# Nanobody mutations against a dCMP deaminase family protein

Target, a dCMP deaminase family protein (possibly a single domain): MRSKDPQTQVGSVIVDENHRIVSLGYNGMPRGIDDDNLPWGHGEGLDSKYLYVCHAEFNAVLNVRSGASIEGCTIYSTLFPCNECAKAIIQSGIKEVVYDSDKYADSITTIASKRLFDLAGVKYRQYKGRRPYIQYK

Starting nanobody, numbered sequentially along the chain like the target: EVQLVESGGGLVQPGGSLRLSCAASGGTSFFDIMGWFRQAPGKEREFVAAIFMNVDARAYADSVKGRFTISADNSKNTAYLQMNSLKPEDTAVYYCAKLNSSGGLDWGQGTLVTVSS

Predicted complex (target, then binder):
């Protein structure tokens, strides 16, 4: 584990039809849970921290400000959403997913996500736009 | 390392206008998000505005909606904050920020905006 910072490898941004940023999500523990309160750290099974961390897409959907609507919005994600996040995306009414990487395209969870999106009519596409800072230092 | 070069602060009378600029260089991130926070003496740093430059999407704090406009010039990797109808309550040090690959923020040095008659 390189960092306890839950924002490592974030995440997701939700944008509405009027080009407003509605929500930003990052990987992290649920509200009120401090990483340091886990008594066994990062072992295997129930001791694995990864059973407890919320994914960026899930947090983006849940971080929507009171009164804001994400029906019809687009979610931008660094990775193709996993199957649990795909369910949250569908239930929220998001109509399009734009991802940077489908690094785990052969995983069961990614295949399931694509099937869910196809069945629900949620579009998905890889981001092909301009990438800032494409320079080696 | 991302470097953020801010400009545009100063003294202005109530009702006046200022334009802040922030040019970013270095670093890499899929999300090209830049924005401003501000900190008045004795207060916590607070969000002002942000722009998701990839798709020209914007967010504003409620206290500045309708008065401030954030924009960008992607060819210069620069964000701008046009501040109109300035009030004494807008007096603060304004910090440019850019989302980094860890999900945190890289900060500029800050520029003072003073709104006083």
């Amino acid at each position: 584990m390189r960092s306890k910072d839950p924002q490592t490898q974030v995440g997701s941004v939700i944008v509405d039809e009027n080009h407003r940023i509605v929500s930003l999500g990052y990987n992290g523990m649920p509200r009120g849970i401090d990483d340091d309160n886990l008594p066994w750290g990062h072992g295997e099974g129930l001791d694995s921290k990864y059973l407890y961390v919320c994914h960026a897409e899930f947090n983006a959907v849940l971080n929507v400000r009171s009164g804001a609507s994400i029906e019809g919005c687009t979610i931008y994600s660094t990775l193709f959403p996993c199957n649990e996040c795909a369910k949250a995306i569908i239930q929220s009414g998001i109509k399009e997913v734009v991802y940077d990487s489908d690094k785990y395209a052969d995983s069961i969870t990614t295949i399931a996500s694509k099937r869910l999106f196809d069945l629900a009519g949620v579009k998905y596409r890889q981001y092909k736009g301009r990438r800032p800072y494409i320079q080696y230092k | 390392e991302v470097q953020l070069v801010e400009s545009g602060g100063g003294l202005v009378q109530p009702g006046g206008s200022l334009r802040l600029s922030c040019a970013a260089s270095g670093g890499t991130s899929f999300f090209d998000i830049m924005g401003w926070f501000r900190q008045a003496p004795g207060k916590e740093r607070e969000f002002v505005a942000a722009i998701f430059m990839n798709v020209d999407a914007r967010a504003y704090a409620d206290s500045v909606k309708g008065r401030f406009t954030i924009s960008a010039d992607n060819s210069k990797n620069t964000a701008y904050l046009q501040m109109n109808s300035l009030k004494p309550e807008d007096t603060a040090v304004y910090y440019c920020a850019k989302l980094n690959s860890s999900g945190g923020l890289d900060w500029g040095q800050g520029t003072l905006v003073t709104v006083s008659s």

All structures and binding effects described here are computed estimates, and none was measured.

## Step 1: F30I + F52E + R58Y

Binder Phe30 (CDR1) lay against target Thr78, Asp100 and Tyr127. In CDR2, Phe52 contacted target Val13, Val15, Ile21 and Tyr76, while Arg58 made backbone hydrogen bonds with target His19 and Ile21.

The three mutations produced much weaker predicted binding than the starting design and were dropped. No reliable pose emerged. Placing a charged glutamate on the nonpolar patch beneath position 52 was a plausible cause, although it was not tested alone.

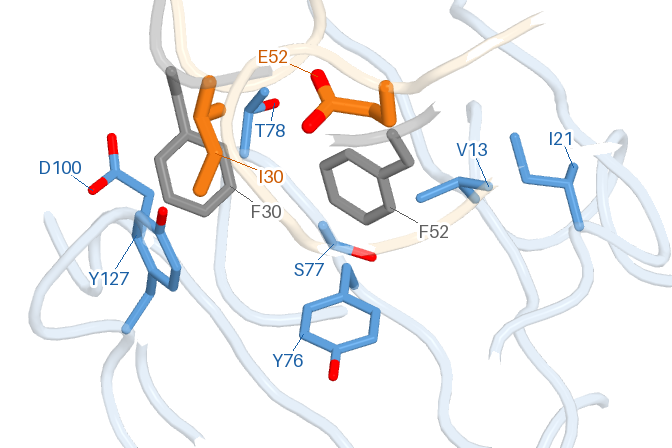
F30I and F52E near target Val13, Ile21, Tyr76 and Tyr127, with old side chains in gray, new ones in orange and target residues in blue. Each close-up shows one of several predicted models, with close polar atoms joined by dashes; a bond that most other predictions lack is treated as absent in the text.

## Step 2: F52S + A57G + S102R

Besides Phe52, this step changed binder Ala57 (CDR2), which rested on target Val15 and His19, and Ser102 (CDR3), which grazed target Gln9.

The modelled interaction lost much of its strength, so the starting design was kept. The variant could not be placed with confidence. Serine and glycine both removed nonpolar surface, probably leaving the area around target Val15 poorly covered.

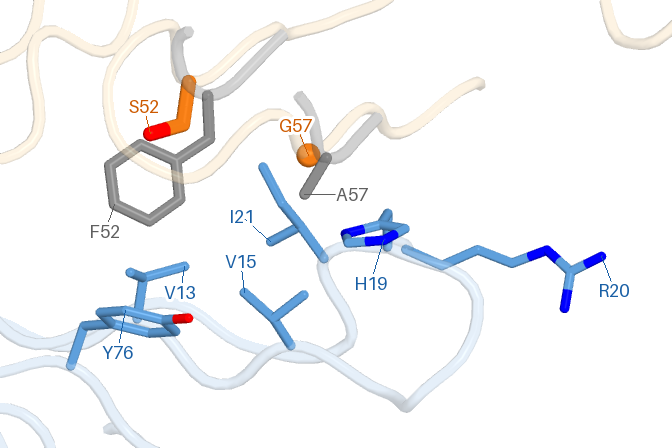
F52S and A57G beside target Val13, Val15, His19, Ile21 and Tyr76.

## Step 3: F30I + F31Y

Both mutations replaced CDR1 phenylalanines. Phe30 touched target Thr78, Asp100 and Tyr127, and Phe31 covered target Gly11, Ser12, Val13, Tyr76, Ser77 and Thr78.

The pair weakened predicted binding and was not retained. The pose shifted and Ile30 lost Thr78. Tyr31 left the Gly11–Val13 strand, reached target Tyr127 and hydrogen-bonded to the Ser77 backbone, while binder Val55 gained a backbone hydrogen bond to target His19. The new polar contacts apparently did not make up for the lost packing.

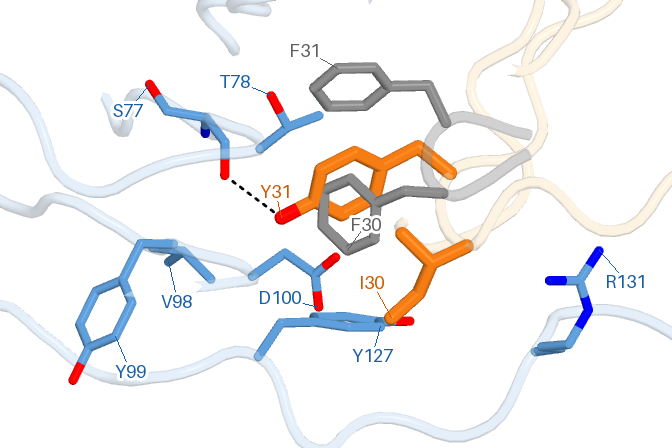
F31Y and F30I with target Ser77, Thr78, Asp100 and Tyr127.

## Step 4: F31N + F52Y + K98W

Binder Phe31 and Phe52 shared target Val13 and Tyr76, whereas Lys98 (CDR3) had no consistent target contact.

The result was far weaker computed binding, and the starting design stayed in place. The complex had no dependable pose. A small amide at 31 and an added hydroxyl at 52 may both have suited the nonpolar surface poorly, but a contribution from Trp98 could not be excluded.

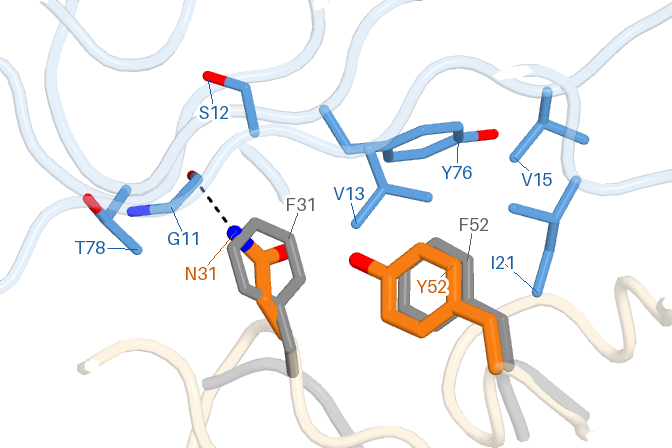
F31N and F52Y near target Gly11, Val13, Val15, Ile21 and Tyr76.

## Step 5: G26L + I33N + A59P

In CDR1, Gly26 and Ile33 lightly touched target Tyr133 and Val13, respectively. Ala59 (CDR2) sat against target Ile21.

The predicted interaction was much weaker than that of the starting design, and the mutations were discarded. No convincing pose was obtained. Proline lacks an amide hydrogen and restricts the backbone, so it may have disturbed the neighbouring hydrogen bonds of binder Arg58. The other mutations could also have reshaped CDR1.

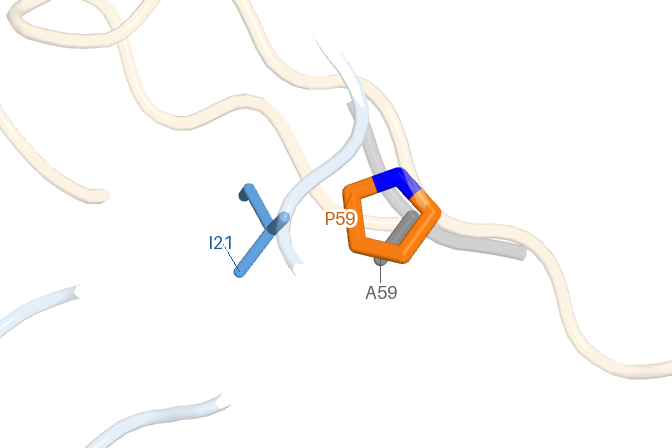
A59P beside target Ile21, with the variant laid onto the earlier design's pose.

## Step 6: T28N + F31L + R58T

Binder Thr28 (CDR1) brushed target Pro132 and Tyr133. Phe31 spanned the target's Gly11–Val13 and Tyr76–Thr78 segments, and Arg58 paired through its backbone with target His19 and Ile21.

These mutations improved predicted binding, making this the best design so far. Leu31 kept Gly11–Val13 and Thr78 and added target Tyr26, while binder Phe30 took over Tyr76 and Ser77. Thr58 preserved the backbone pairing, Asn28 stayed peripheral, and binder Asn54 gained a backbone hydrogen bond to target Tyr127. The smaller leucine may have let Phe30 settle in, and threonine favors strand geometry, but neither effect was isolated.

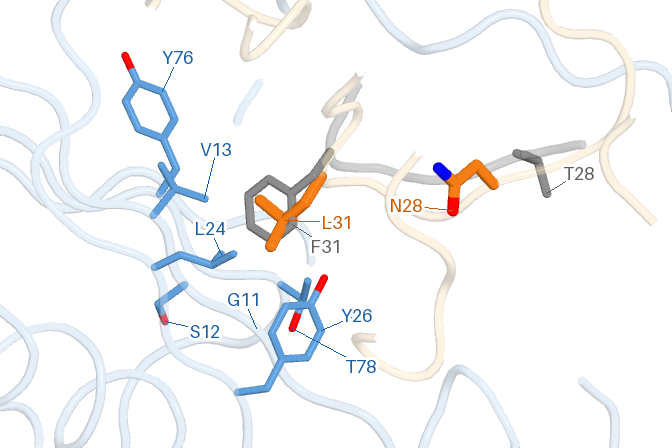
F31L and T28N with target Gly11, Ser12, Val13, Tyr26 and Thr78.

## Step 7: F30D + I33L

Binder Phe30 now contacted target Tyr76, Ser77, Thr78, Asp100 and Tyr127. Ile33 only skimmed target Val13 and Leu24.

This pair produced far weaker modelled binding and was dropped. In a shifted pose, Asp30 retained only Thr78 and Asp100, the latter carrying the same charge. Leu33 packed against Leu24, but binder Leu31 lost Val13. Loss of the aromatic ring, together with charge repulsion, was the likeliest explanation.

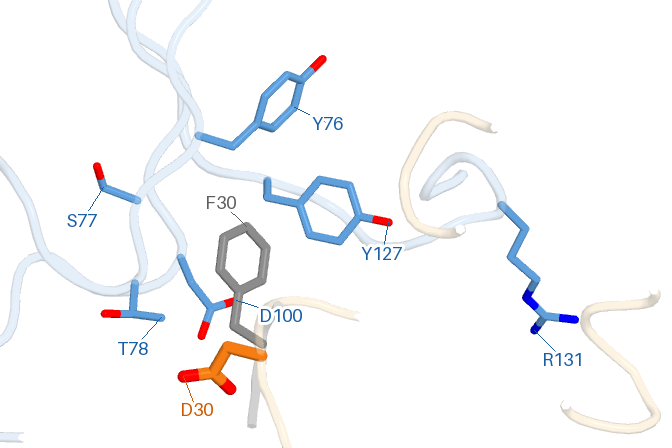
F30D among target Tyr76, Ser77, Thr78, Asp100 and Tyr127.

## Step 8: N54L + V55I

In CDR2, Asn54 lay against target Tyr127 and made a backbone hydrogen bond with it, and Val55 contacted target Tyr76.

The predicted interaction kept about the strength of the best design so far, which was retained. Leu54 touched both tyrosines, Ile55 added target Val15, and binder Phe30 reached target Tyr99. The extra packing may simply have offset the lost hydrogen bond.

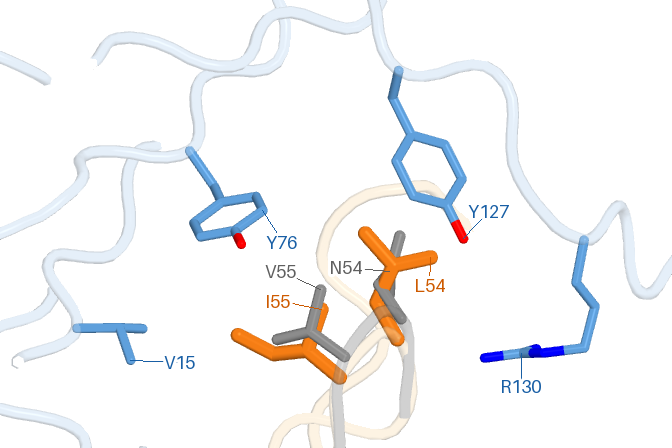
N54L and V55I with target Val15, Tyr76 and Tyr127.

## Step 9: A50E + N54L

Binder Ala50 (CDR2) made slight contact with target Ile21, and Asn54 was bonded to target Tyr127 as before.

The mutations had little effect on computed binding and were not adopted. Glu50 packed against Ile21 without forming a salt bridge. Leu54 again spanned target Tyr76 and Tyr127, and binder Phe30 reached target Tyr99, suggesting a similarly even exchange.

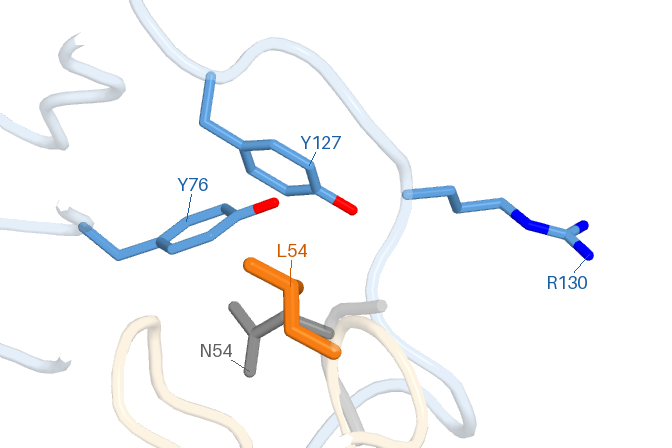
N54L near target Tyr76, Tyr127 and Arg130.

## Step 10: G26W + D32R

In CDR1, Gly26 grazed target Tyr133, Ile134 and Gln135, and Asp32 rested on target Pro132.

The outcome was essentially unaltered predicted binding, so the step 6 design stood. Trp26 made only glancing contact with Ile134 and Gln135, Arg32 stayed on Pro132, and binder Leu31 lost target Thr78. This edge of the interface seemed to tolerate both bulk and charge reversal.

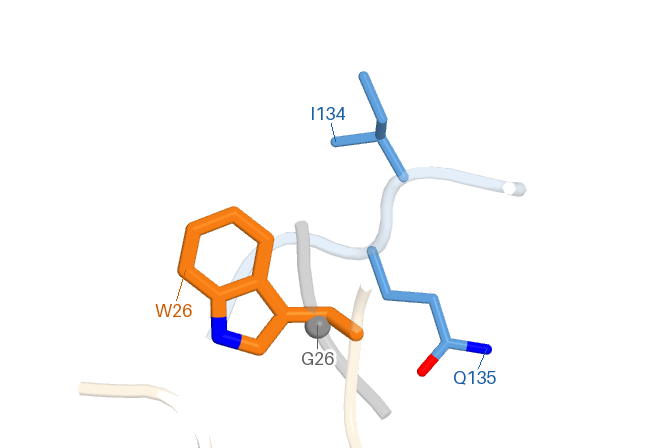
G26W beside target Ile134 and Gln135.

## Step 11: N54L + L99R

Binder Asn54 contacted target Tyr127, and Leu99 (CDR3) lay on target Leu24 and Tyr26.

The modelled interaction gained strength, and the variant became the best design so far. Leu54 bridged target Tyr76 and Tyr127, and Arg99 lay against Tyr26. Binder Leu31 gained Tyr76 and Ile33 settled onto Leu24, while framework Asn74 lost target Arg130. Because N54L had brought no gain with other partners, Arg99 or the combination probably mattered. Arginine's long stem can preserve packing while its charge remains solvated.

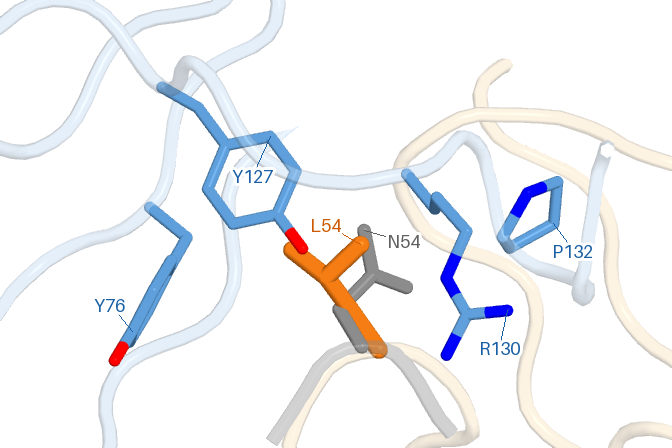
N54L with target Tyr76, Tyr127, Arg130 and Pro132.

## Step 12: I33L + T58V

Binder Ile33 packed against target Leu24, and Thr58 maintained the backbone pairing with target His19 and Ile21.

These mutations left predicted binding about the same and were not kept. Leu33 retained Leu24, Val58 kept the pairing and added target Arg20, and binder Asn28 gained a backbone hydrogen bond to target Arg131. Arginine, threonine and valine all supported the pairing, consistent with a main-chain role for position 58.

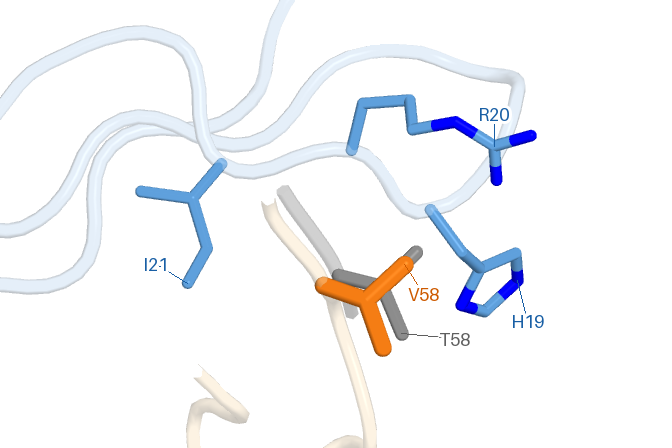
T58V alongside target His19, Arg20 and Ile21.

## Step 13: A57M + A59S

These binder alanines flanked Thr58. Ala57 sat on target Val15 and His19, and Ala59 lightly touched target Ile21.

The pair produced much weaker computed binding and was discarded. No trustworthy pose was found. Methionine may have been too large for the space beside the paired backbones, although the effect of Ser59 was not separated.

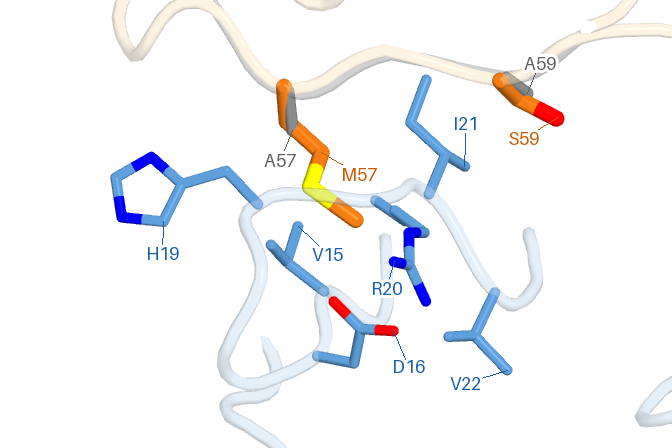
A57M and A59S near target Val15, His19 and Ile21, with the variant laid onto the earlier design's pose.

## Step 14: S29V + L31I + L54F

Binder Ser29 (CDR1) had no stable target contact. Leu31 covered target Gly11–Val13, Tyr76 and Thr78, and Leu54 touched target Tyr76 and Tyr127.

The predicted interaction lost strength against the best design so far, which remained that of step 11. Val29 reached target Gln9, but Ile31 lost Thr78, and Phe54 exchanged Tyr76 for target Arg131 and Pro132 while keeping Tyr127. Leucine's shape may have fitted the central surface better at either position.

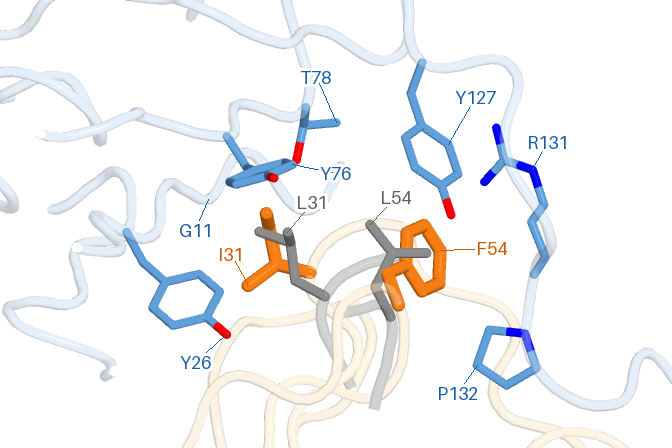
L31I and L54F with target Gly11, Tyr76, Thr78, Tyr127, Arg131 and Pro132.

## Step 15: A50E + D56E

In CDR2, Ala50 and Asp56 made only marginal contact with target Ile21 and His19, respectively.

The mutations improved modelled binding and were carried forward. Glu50 packed against Ile21 and formed a salt bridge with target Arg65, while Glu56 still only grazed His19. The salt bridge was the likeliest source of the gain, though it was not isolated. Its absence in step 9 suggested that it depended on the surrounding sequence.

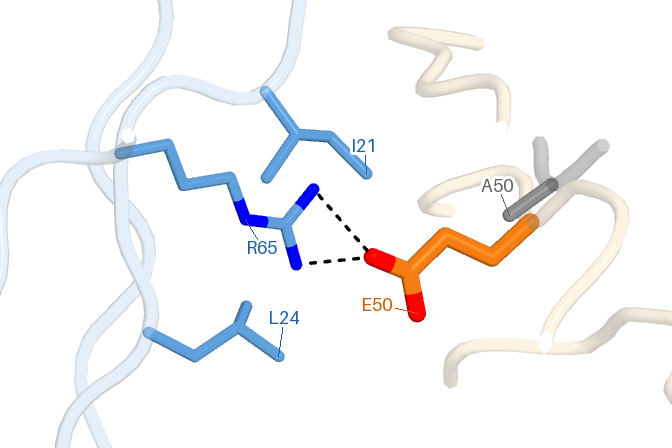
A50E with target Ile21, Leu24 and Arg65.

## Step 16: F30R + D32A + E56S

Binder Phe30 now contacted target Tyr76–Thr78, Val98–Asp100 and Tyr127. Asp32 had no persistent contact, and Glu56 brushed target His19.

This combination produced weaker predicted binding and was dropped. The pose shifted, with Arg30 forming a salt bridge to Asp100 and a hydrogen bond to the target Gly129 backbone. It kept Tyr127 but lost Phe30's other partners, and binder Leu31 exchanged target Gly11 for Ser77. Ala32 and Ser56 remained peripheral. Even a complementary charge appeared unable to replace the ring's packing.

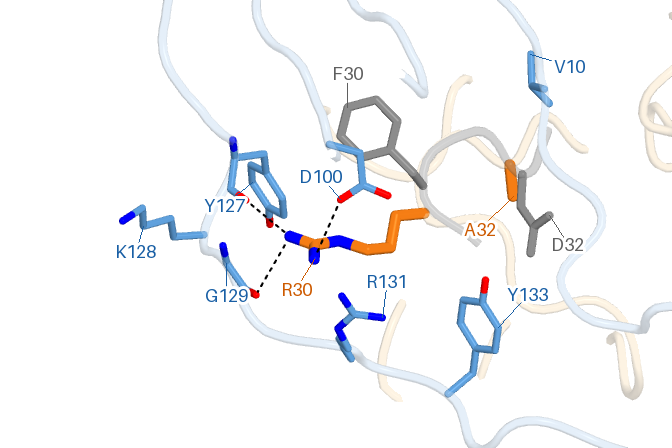
F30R and D32A near target Asp100, Tyr127, Gly129 and Arg131.

## Step 17: S102D + G103Q

In CDR3, Ser102 rested on target Gln9, and Gly103 grazed target Tyr26.

The computed interaction roughly matched that of the best design so far, and the mutations were not adopted. Neither new residue held a consistent target contact, suggesting that the original contacts contributed little.

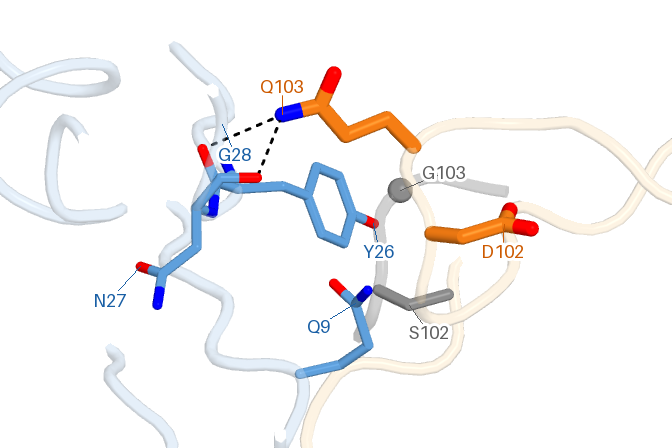
S102D and G103Q near target Gln9 and Tyr26, with the old binder laid onto the new pose.

## Step 18: S29E + R99G + G103E

Binder Ser29 had no regular target contact, Arg99 now lay against target Leu24, and Gly103 skimmed target Tyr26.

The mutations weakened predicted binding and were not retained. None of the new residues engaged the target consistently. Glycine at 99 removed the Leu24 contact and may have loosened CDR3, although the added negative charges could also have contributed.

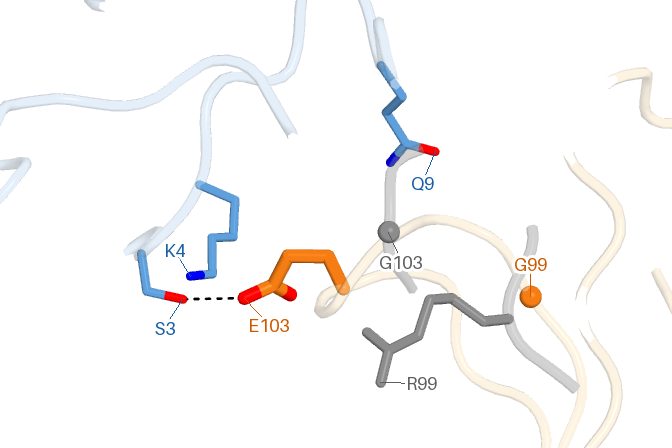
G103E and R99G near target Ser3, Lys4 and Gln9, with the old binder laid onto the new pose.

## Final design

The best design overall came from step 15 and carried T28N + F31L + A50E + N54L + D56E + R58T + L99R. It had a confidently modelled interface and much stronger predicted binding than the starting nanobody.

Final sequence: EVQLVESGGGLVQPGGSLRLSCAASGGNSFLDIMGWFRQAPGKEREFVAEIFMLVEATAYADSVKGRFTISADNSKNTAYLQMNSLKPEDTAVYYCAKRNSSGGLDWGQGTLVTVSS

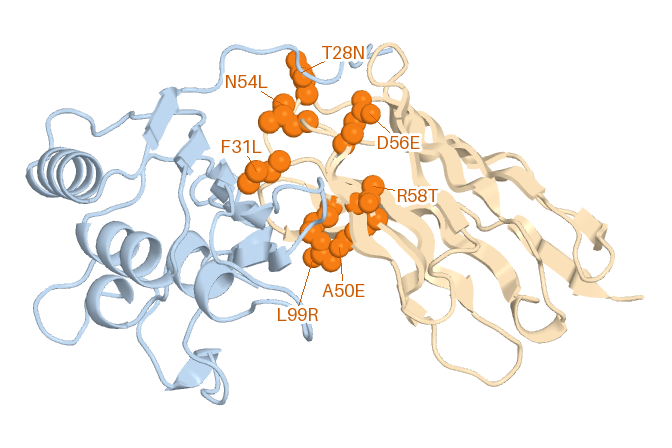
The whole final complex, with the target in pale blue, the binder in pale orange and side chains that differ from the start as orange spheres.

## What the predictions favored

The predictions favored a nonpolar core built from CDR1 and CDR2. This comprised binder Phe30 against target Tyr76–Thr78, Val98–Asp100 and Tyr127, Leu31 on the target's Gly11–Val13 strand, and Phe52 over target Val13, Val15, Ile21 and Tyr76. Aliphatic residues at binder positions 33, 54 and 55 extended it to target Leu24, Tyr127 and Tyr76.

Beside the core, they favored backbone pairing of binder position 58 with target His19 and Ile21, flanked by alanines at 57 and 59. Binder Glu50 facing target Arg65, and Arg99 near target Leu24 and Tyr26, also accompanied gains. Binder positions 26, 32, 102 and 103 appeared more tolerant.

Changes to avoid were charge at binder position 30, polar replacements at 31 or 52, glycine or bulk at 57, proline at 59 and glycine at 99. Each accompanied weaker predicted binding, though always alongside other mutations. New hydrogen bonds or salt bridges did not appear to compensate for lost core packing.